The target is a MalT-like TPR region domain-containing protein from Cobetia.

Target sequence: MDEWKHETQAGNALFEQGDYAMAEQHYLSACHFSDIFLMPCADPDGGVAALVVSYQNLAELYRAQGQHPQAMRALQAAHARLSHALSAPGLCHAHQQALLRGSGQVRMEIMNTVQWLGVTTRRTHQANPAGHSTTRIHH

Starting minibinder sequence: MSEEEEFLDSLEKYAKKAKEKGLSGESIMSFVKEQAFKVSNWVLFDYMIKLLIELSESPPSSYVDKVLDFVERIRRELRERR

The two are predicted to dock like this:
Amino acid sequence: MDEWKHETQAGNALFEQGDYAMAEQHYLSACHFSDIFLMPCADPDGGVAALVVSYQNLAELYRAQGQHPQAMRALQAAHARLSHALSAPGLCHAHQQALLRGSGQVRMEIMNTVQWLGVTTRRTHQANPAGHSTTRIHH
Amino acid sequence: MSEEEEFLDSLEKYAKKAKEKGLSGESIMSFVKEQAFKVSNWVLFDYMIKLLIELSESPPSSYVDKVLDFVERIRRELRERR
């Protein structure tokens, strides 16, 4: 956990400075540590949170650079990891619930990000099918 | 027939019809997005997100063939899990 926290903090500082190449290296290391820590962690919510935050940071780094497919790859990797963990035999209830909550978080972020896949800015007027969405804005 | 096989069959049927009718890449992309969000099976959801990423990096003229190739890849992977 200390290694994960250190890499996350280093990545955040470099991202704020605009050093995206170095931030990426630290976020990838944080993802690696979070993958290893996920199942043995004594605090299931803490382990899942570390994994979700690590891949969310990586996705945000890619979104900041307009790299939407790469952002989606990061989020999909997190979702696949959590789904794989849910299929493990002998999960305790606390672990299962933590994994379900984390998976739901990542799925929501995937759904919010998918709108950028295949988007072109070359010709944007009159081709706006999202403009007649039936989704209601609640108050 | 399993939930996965029924879903893959419907996706294949759509892709063949889209090719026959000459549907636009935008229509095909929108359909794949809608299908991805309806899938409750988490493994299928992950596969569908991978497909969306692949389409987003490909020319729209290739979408039908990529959808059909993807369906065959997933069918092979599901058979190997048995």

All structures and binding outcomes here are computed predictions, not measurements.

The first variant is F45Y+L52S, made on the starting binder, which serves as the reference until a variant improves on it. Both positions are in binder helix 3, where F45 rests against target H79, R107 and I110, and L52 grazes target V114 and L117. With F45Y+L52S, the binder is predicted to bind far less avidly, and the pair is dropped. No reliable complex emerges, so contacts cannot explain the loss. Both mutations put a hydroxyl on a nonpolar site, which may be costly.

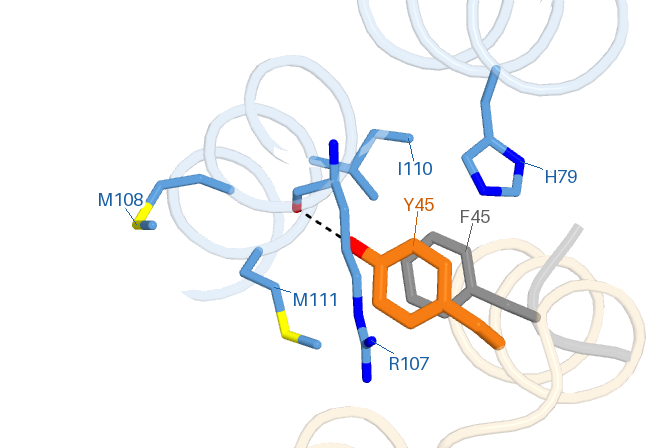
F45Y beside target H79, R107, I110 and M111, with the old side chain in gray, the new one in orange and target residues in blue. Each close-up shows one of several predicted models, with close polar atoms joined by dashes; only those that persist from model to model count as bonds in the text.

W42H+F45W changes two aromatic residues in helix 3. Binder W42 lies against target H79, S83, L86 and L100, next to the patch under binder F45. Note re W42H+F45W: it weakens predicted affinity, and the reference stands. H42 trades the tryptophan's packing for a hydrogen bond to target R107, while W45 keeps the phenylalanine's partners and adds target M111. Binder K33 and L52 also gain contacts. Lost packing at 42 or crowding at 45 could outweigh these additions.

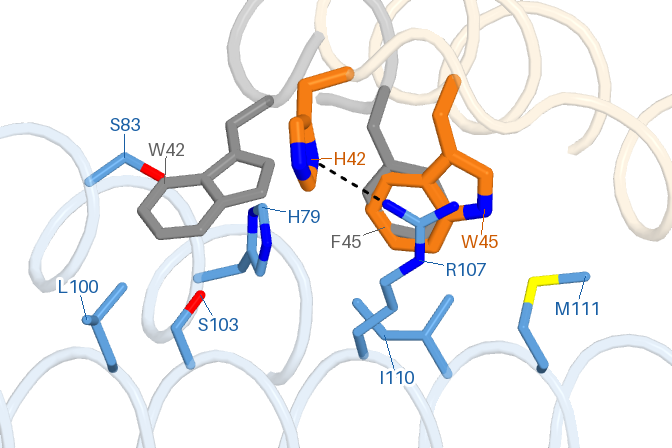
W42H+F45W, with target residues including H79, S83, L100, R107 and M111.

F37Y+L52R spans helices 2 and 3. Binder F37 touches target M111 and V114 and hydrogen-bonds through its backbone to target R107; binder L52 brushes target V114 and L117. This pair within the binding region is predicted to strongly disfavor binding and is set aside. The binder cannot be placed with confidence. A charged arginine beside nonpolar target residues is a plausible cause, though the tyrosine may contribute.

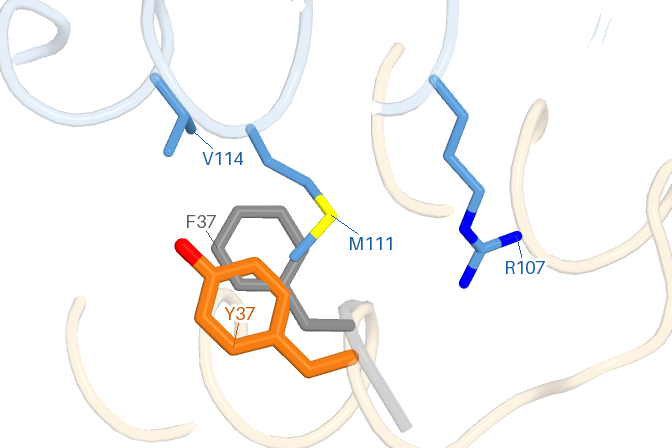
F37Y laid onto the earlier design's pose, near target R107, M111 and V114.

Next is K50A+I53L in helix 3, where binder K50 leans on target Q76 and binder I53 on target M72 and R73. Adding K50A+I53L is expected to make binding much weaker, so neither is kept. A50 hardly reaches Q76, whereas L53 retains both partners and picks up target P69. Binder D46 and L52 gain contacts too. Losing the lysine's long side chain may matter, but the contacts do not explain so large a drop.

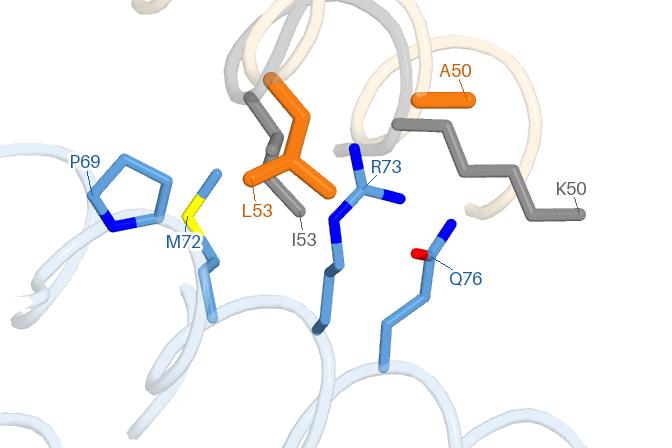
K50A+I53L with target P69, M72, R73 and Q76.

S56M+S61E replaces two binder serines: S56 in helix 3 touches target L117, and S61 in helix 4 has no consistent target partner. The S56M+S61E variant is predicted to bind more tightly than the reference and takes its place. M56 keeps L117 and extends to target H68 and P69, while E61 still makes no steady contact. Binder F45 also gains target M111, and binder L52 settles against target V114. The flexible, nonpolar methionine probably covers surface that serine cannot reach, although an indirect contribution from E61 remains possible.

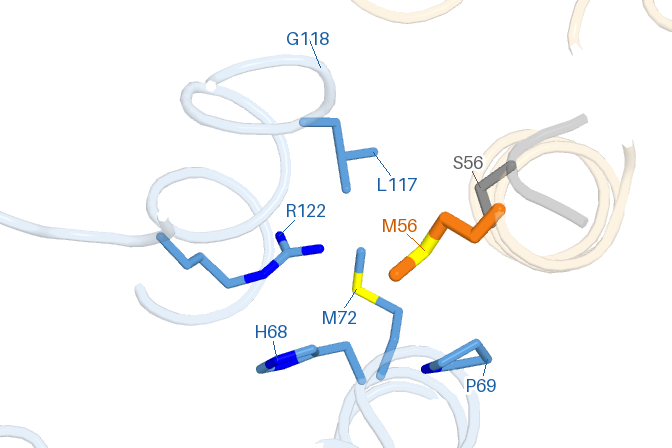
S56M among target residues including H68, P69, M72 and L117.

W42L+I49G shrinks two side chains in helix 3. In the current reference, binder W42 meets target S83 and H84, and binder I49 meets target M72, Q76 and I110. Variant W42L+I49G is annotated as affinity-enhancing in the prediction and becomes the reference, with S56M+S61E retained. L42 only skims target H79, S83, L86 and S103, and G49 scarcely meets Q76. The gains appear elsewhere: binder A36 reaches target M111, binder D46 presses against target H79, and the backbone of binder F37 regains its hydrogen bond to target R107. Removing bulk may let neighboring residues seat better, but neither mutation can be credited alone.

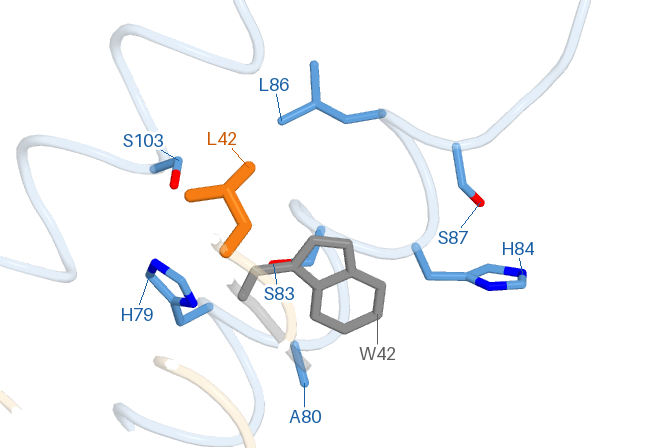
W42L with target residues including H79, S83, H84, L86 and S103.

F37L+V39L alters helix 2 and the loop after it. Both binder residues hydrogen-bond to target R107 through their backbones, and F37 also lies on target M111. With F37L+V39L, the modelled binder may well bind less avidly, and the reference is unchanged. Both backbone bonds survive, and L37 still touches M111. The contacts therefore leave the decline unexplained; leucine might simply cover the methionine less well than a flat ring does.

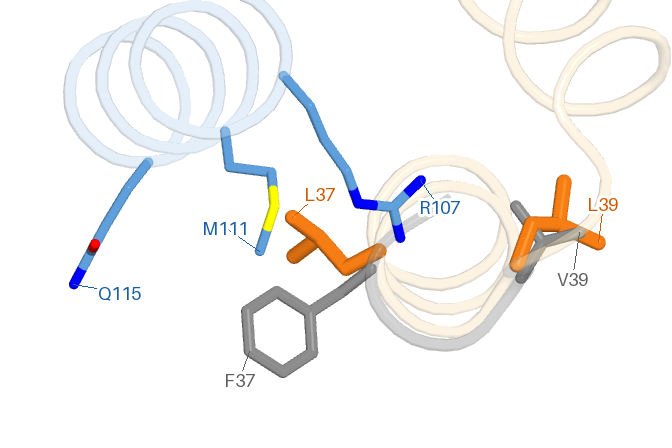
F37L+V39L beside target R107, M111 and Q115.

F45W+D46N changes neighbors in helix 3. Binder F45 now contacts target H79, R107, I110 and M111. Binder D46 sits against target H79 and A80 and hydrogen-bonds to H79, S83 and the A80 backbone. Note re F45W+D46N: it sharply weakens computed affinity and is not carried forward. No dependable bound structure is available to inspect. The larger ring may fit poorly, and neutral asparagine could disturb the aspartate's hydrogen bonds.

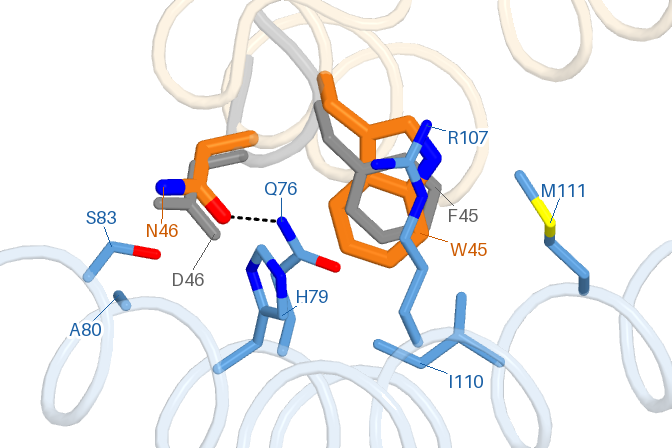
F45W+D46N with target residues including H79, A80, S83, R107 and I110.

F37E+F45W replaces two binder phenylalanines that share target R107 and M111 as partners, F37 from helix 2 and F45 from helix 3. In the model, these mutations in the binding region heavily disfavor binding, and both are discarded. The binder's position on the target is uncertain. Glutamate would be a poor match for the nonpolar side chain of M111, but its effect cannot be separated from the tryptophan's.

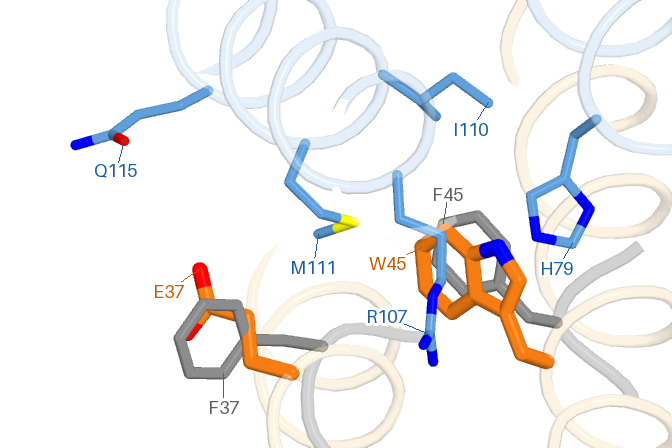
F37E+F45W near target H79, R107, I110, M111 and Q115.

F45W+P60E combines the same ring enlargement, facing target H79, R107, I110 and M111, with a change at binder P60, a helix 4 residue without steady target contact. Adding F45W+P60E should make predicted binding far weaker, so the reference stays. No trustworthy complex results. Since P60 has no regular partner to lose, suspicion falls mainly on W45, although replacing a proline could also alter the binder's own shape.

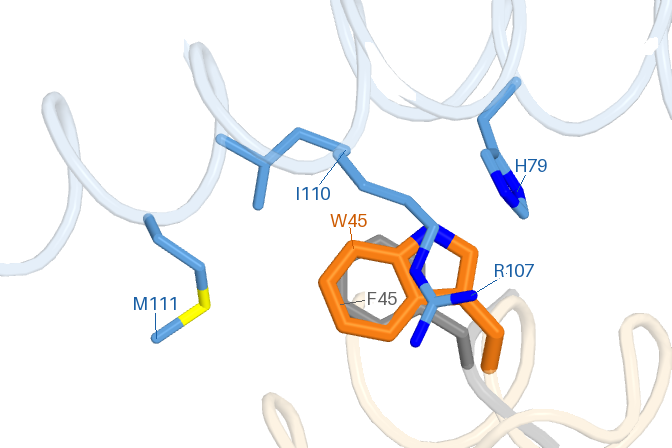
F45W with target H79, R107, I110 and M111.

K33V+K50Y exchanges two binder lysines: K33 in helix 2 touches target V114, and K50 in helix 3 touches target Q76. The K33V+K50Y variant is expected to bind much less tightly than the reference and is dropped. Each new residue keeps its predecessor's partner, binder M29 reaches target L117, and binder D46 gains a hydrogen bond to Q76. However, binder A36 leaves target M111, and the hydrogen bonds from binder F37 to target R107 and from D46 to the target A80 backbone disappear. This suggests a shift into a less favorable seating.

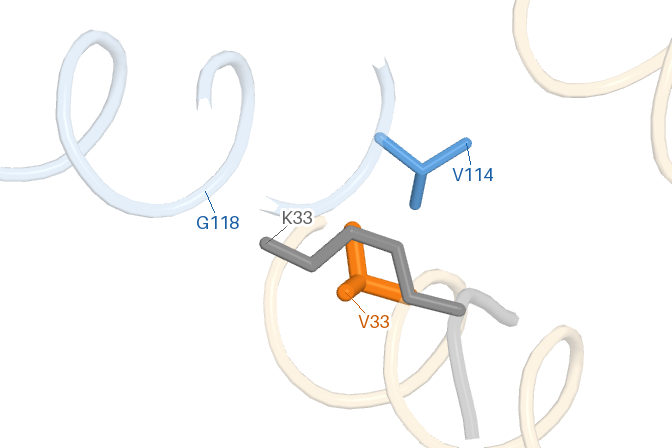
K33V beside target V114 and G118.

In E26W+I53H, the first site is binder E26 in helix 2, which has no regular target partner. The second, I53 in helix 3, nestles against target M72, R73 and Q76. Variant E26W+I53H is annotated as strongly lowering predicted affinity and is not retained. The bound arrangement is unresolved. A polar histidine ring may suit M72 and the aliphatic stretch of R73 less well than isoleucine, though W26 could also be responsible.

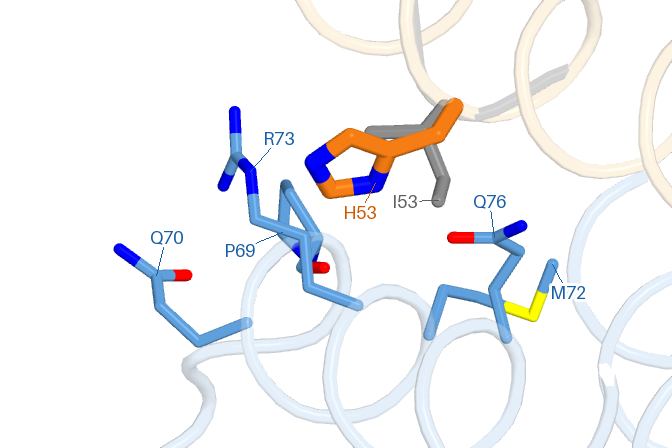
I53H laid onto the earlier design's pose, with target P69, Q70, M72, R73 and Q76.

L42W+M56S restores two starting residues in helix 3. Binder L42 lightly brushes target H79, S83, L86 and S103, while binder M56 now contacts target H68, P69, M72 and L117. With L42W+M56S, the binder is computed to bind far less avidly, so L42 and M56 stay. S56 keeps only L117, and W42 rests on S83. Binder K33 and F37 gain some packing, but binder A36 loses target M111, F37 loses its bond to target R107, and binder D46 loses its bond to the target A80 backbone. Apparently binder G49 and E61 cannot sustain the earlier gains by themselves.

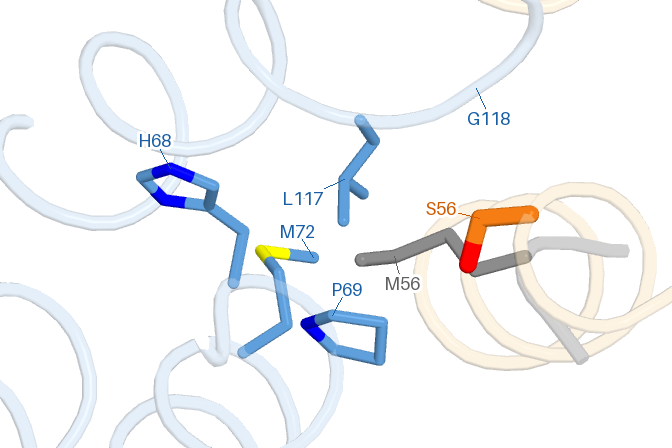
M56S with target H68, P69, M72, L117 and G118.

F45Y+K50I falls within helix 3, where binder F45 faces target H79, R107, I110 and M111, and binder K50 lies along target Q76. Note re F45Y+K50I: it greatly weakens modelled affinity and is left behind. With no credible placement of the binder, the cause is open. The tyrosine hydroxyl may lack room or a bonding partner, and branched, nonpolar isoleucine may suit Q76 less well than lysine.

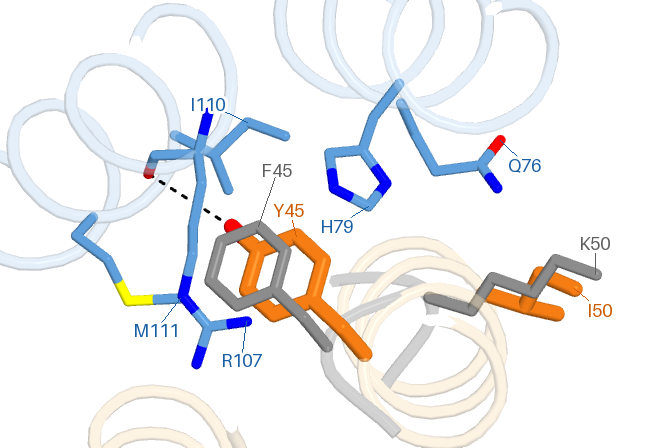
F45Y+K50I near target Q76, H79, R107, I110 and M111.

F45E+G49H puts a charge in place of the binder ring facing target H79, R107, I110 and M111, and adds a side chain one turn along, where G49 just grazes target Q76. Within the binding region, this pair is predicted to strongly disfavor binding, and the reference holds. E45 forms a salt bridge with R107 and a hydrogen bond to H79 but gives up I110 and M111. H49 hydrogen-bonds to Q76 and R107 and also touches H79 and I110. Binder D46 gains a bond to Q76 but loses its H79 packing and its bond to target A80, and binder K50 leaves Q76. The new polar contacts probably fail to repay the lost packing and the cost of stripping water from a charge.

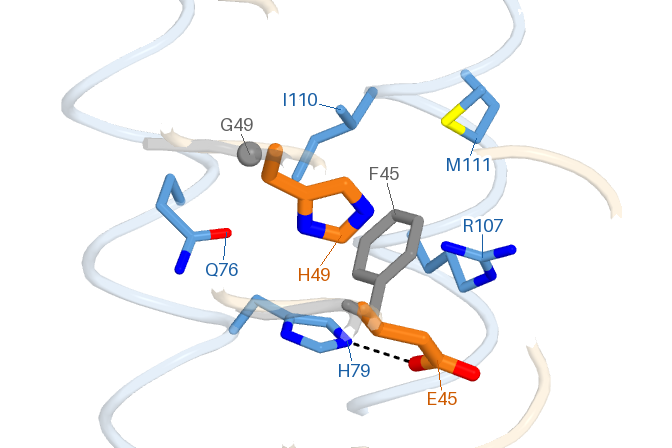
F45E+G49H with target Q76, H79, R107, I110 and M111.

V39L+F45Y involves two binder partners of target R107: loop residue V39 bonds to it through the backbone, and F45 lies against it along with target H79, I110 and M111. Adding V39L+F45Y is expected to make binding much weaker, and neither is adopted. The complex is too uncertain to read contacts from. L39 kept its backbone bond in F37L+V39L, whereas each variant with Y45 has lacked a reliable structure, making tyrosine the likelier cause.

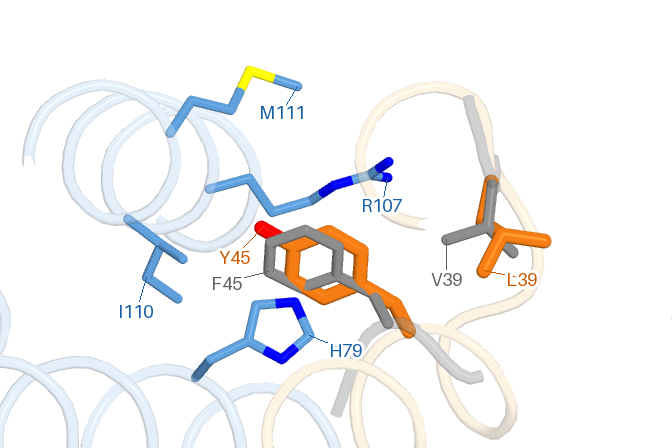
V39L+F45Y beside target H79, R107, I110 and M111.

V39E+L52D introduces acids at two nonpolar binder sites. V39 in the loop offers its backbone to target R107, and L52 in helix 3 rests on target V114. The V39E+L52D variant is predicted to bind far less tightly than the reference and is set aside. No convincing binding mode appears. Serine, arginine and aspartate at 52 have all accompanied this result, which suggests a need for a nonpolar residue there, either for V114 or for the binder's own fold.

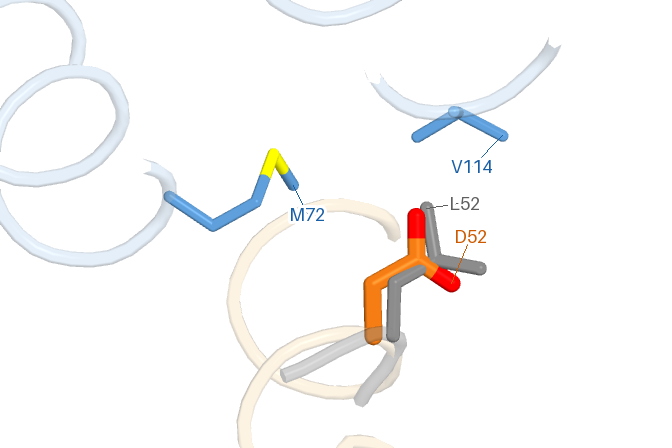
L52D laid onto the earlier design's pose, near target M72 and V114.

K38E+D46S reverses the charge of binder K38 in helix 2, which is in slight contact with target R107. It also shortens binder D46 in helix 3, the hydrogen-bonding partner of target H79, S83 and the A80 backbone. Variant K38E+D46S is annotated as greatly lowering computed affinity and is not kept. E38 remains marginal to R107, while S46 bonds to target Q76 in place of the aspartate's partners. Losing that polar network is the more likely explanation.

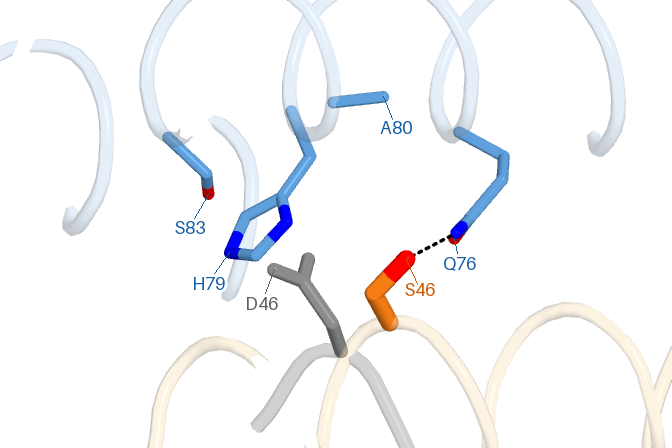
D46S with target Q76, H79, A80 and S83.

The best design overall is W42L+I49G+S56M+S61E. It is predicted to bind far better than the starting binder, and its interface is modelled with confidence.

Final sequence: MSEEEEFLDSLEKYAKKAKEKGLSGESIMSFVKEQAFKVSNLVLFDYMGKLLIELMESPPESYVDKVLDFVERIRRELRERR

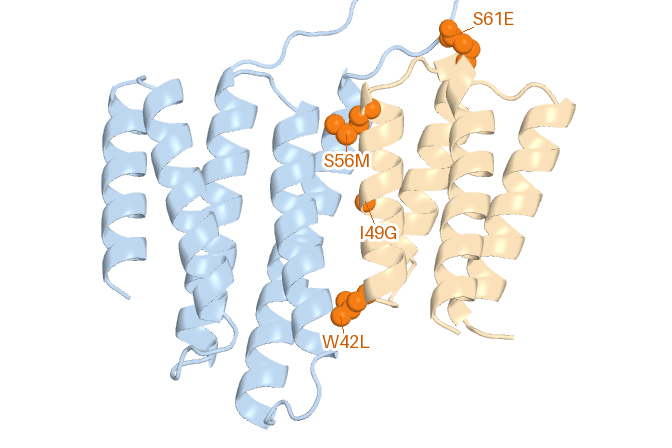
The whole final complex, with the target in pale blue, the binder in pale orange and side chains that differ from the start as orange spheres.

For this target, the predictions favor an interface carried by binder helix 3. They favor phenylalanine at 45 against target H79, R107, I110 and M111, and aspartate at 46 for hydrogen bonds to target H79, S83 and the A80 backbone. Nonpolar side chains are preferred further along: leucine at 52 on target V114, isoleucine at 53 on target M72, R73 and Q76, and a long methionine at 56 reaching target H68, P69, M72 and L117. Binder K50 lies along target Q76, and binder E57, never varied, forms a salt bridge with target R73. From helix 2 and the loop, binder K33, A36 and F37 cover target V114 and M111, while the backbones of binder F37 and V39 hold target R107.

The predictions also favor reduced bulk at binder positions 42 and 49 together, even at the cost of direct contacts. They argue against tyrosine, tryptophan or glutamate at 45, polar residues at 52, and the replacements tried for binder K33, F37, D46, K50 and I53. Because every mutation came in a pair, these single-position preferences remain inferences. Throughout, new contacts at a mutated site are an unreliable guide to predicted binding unless the rest of the interface is checked for what it loses.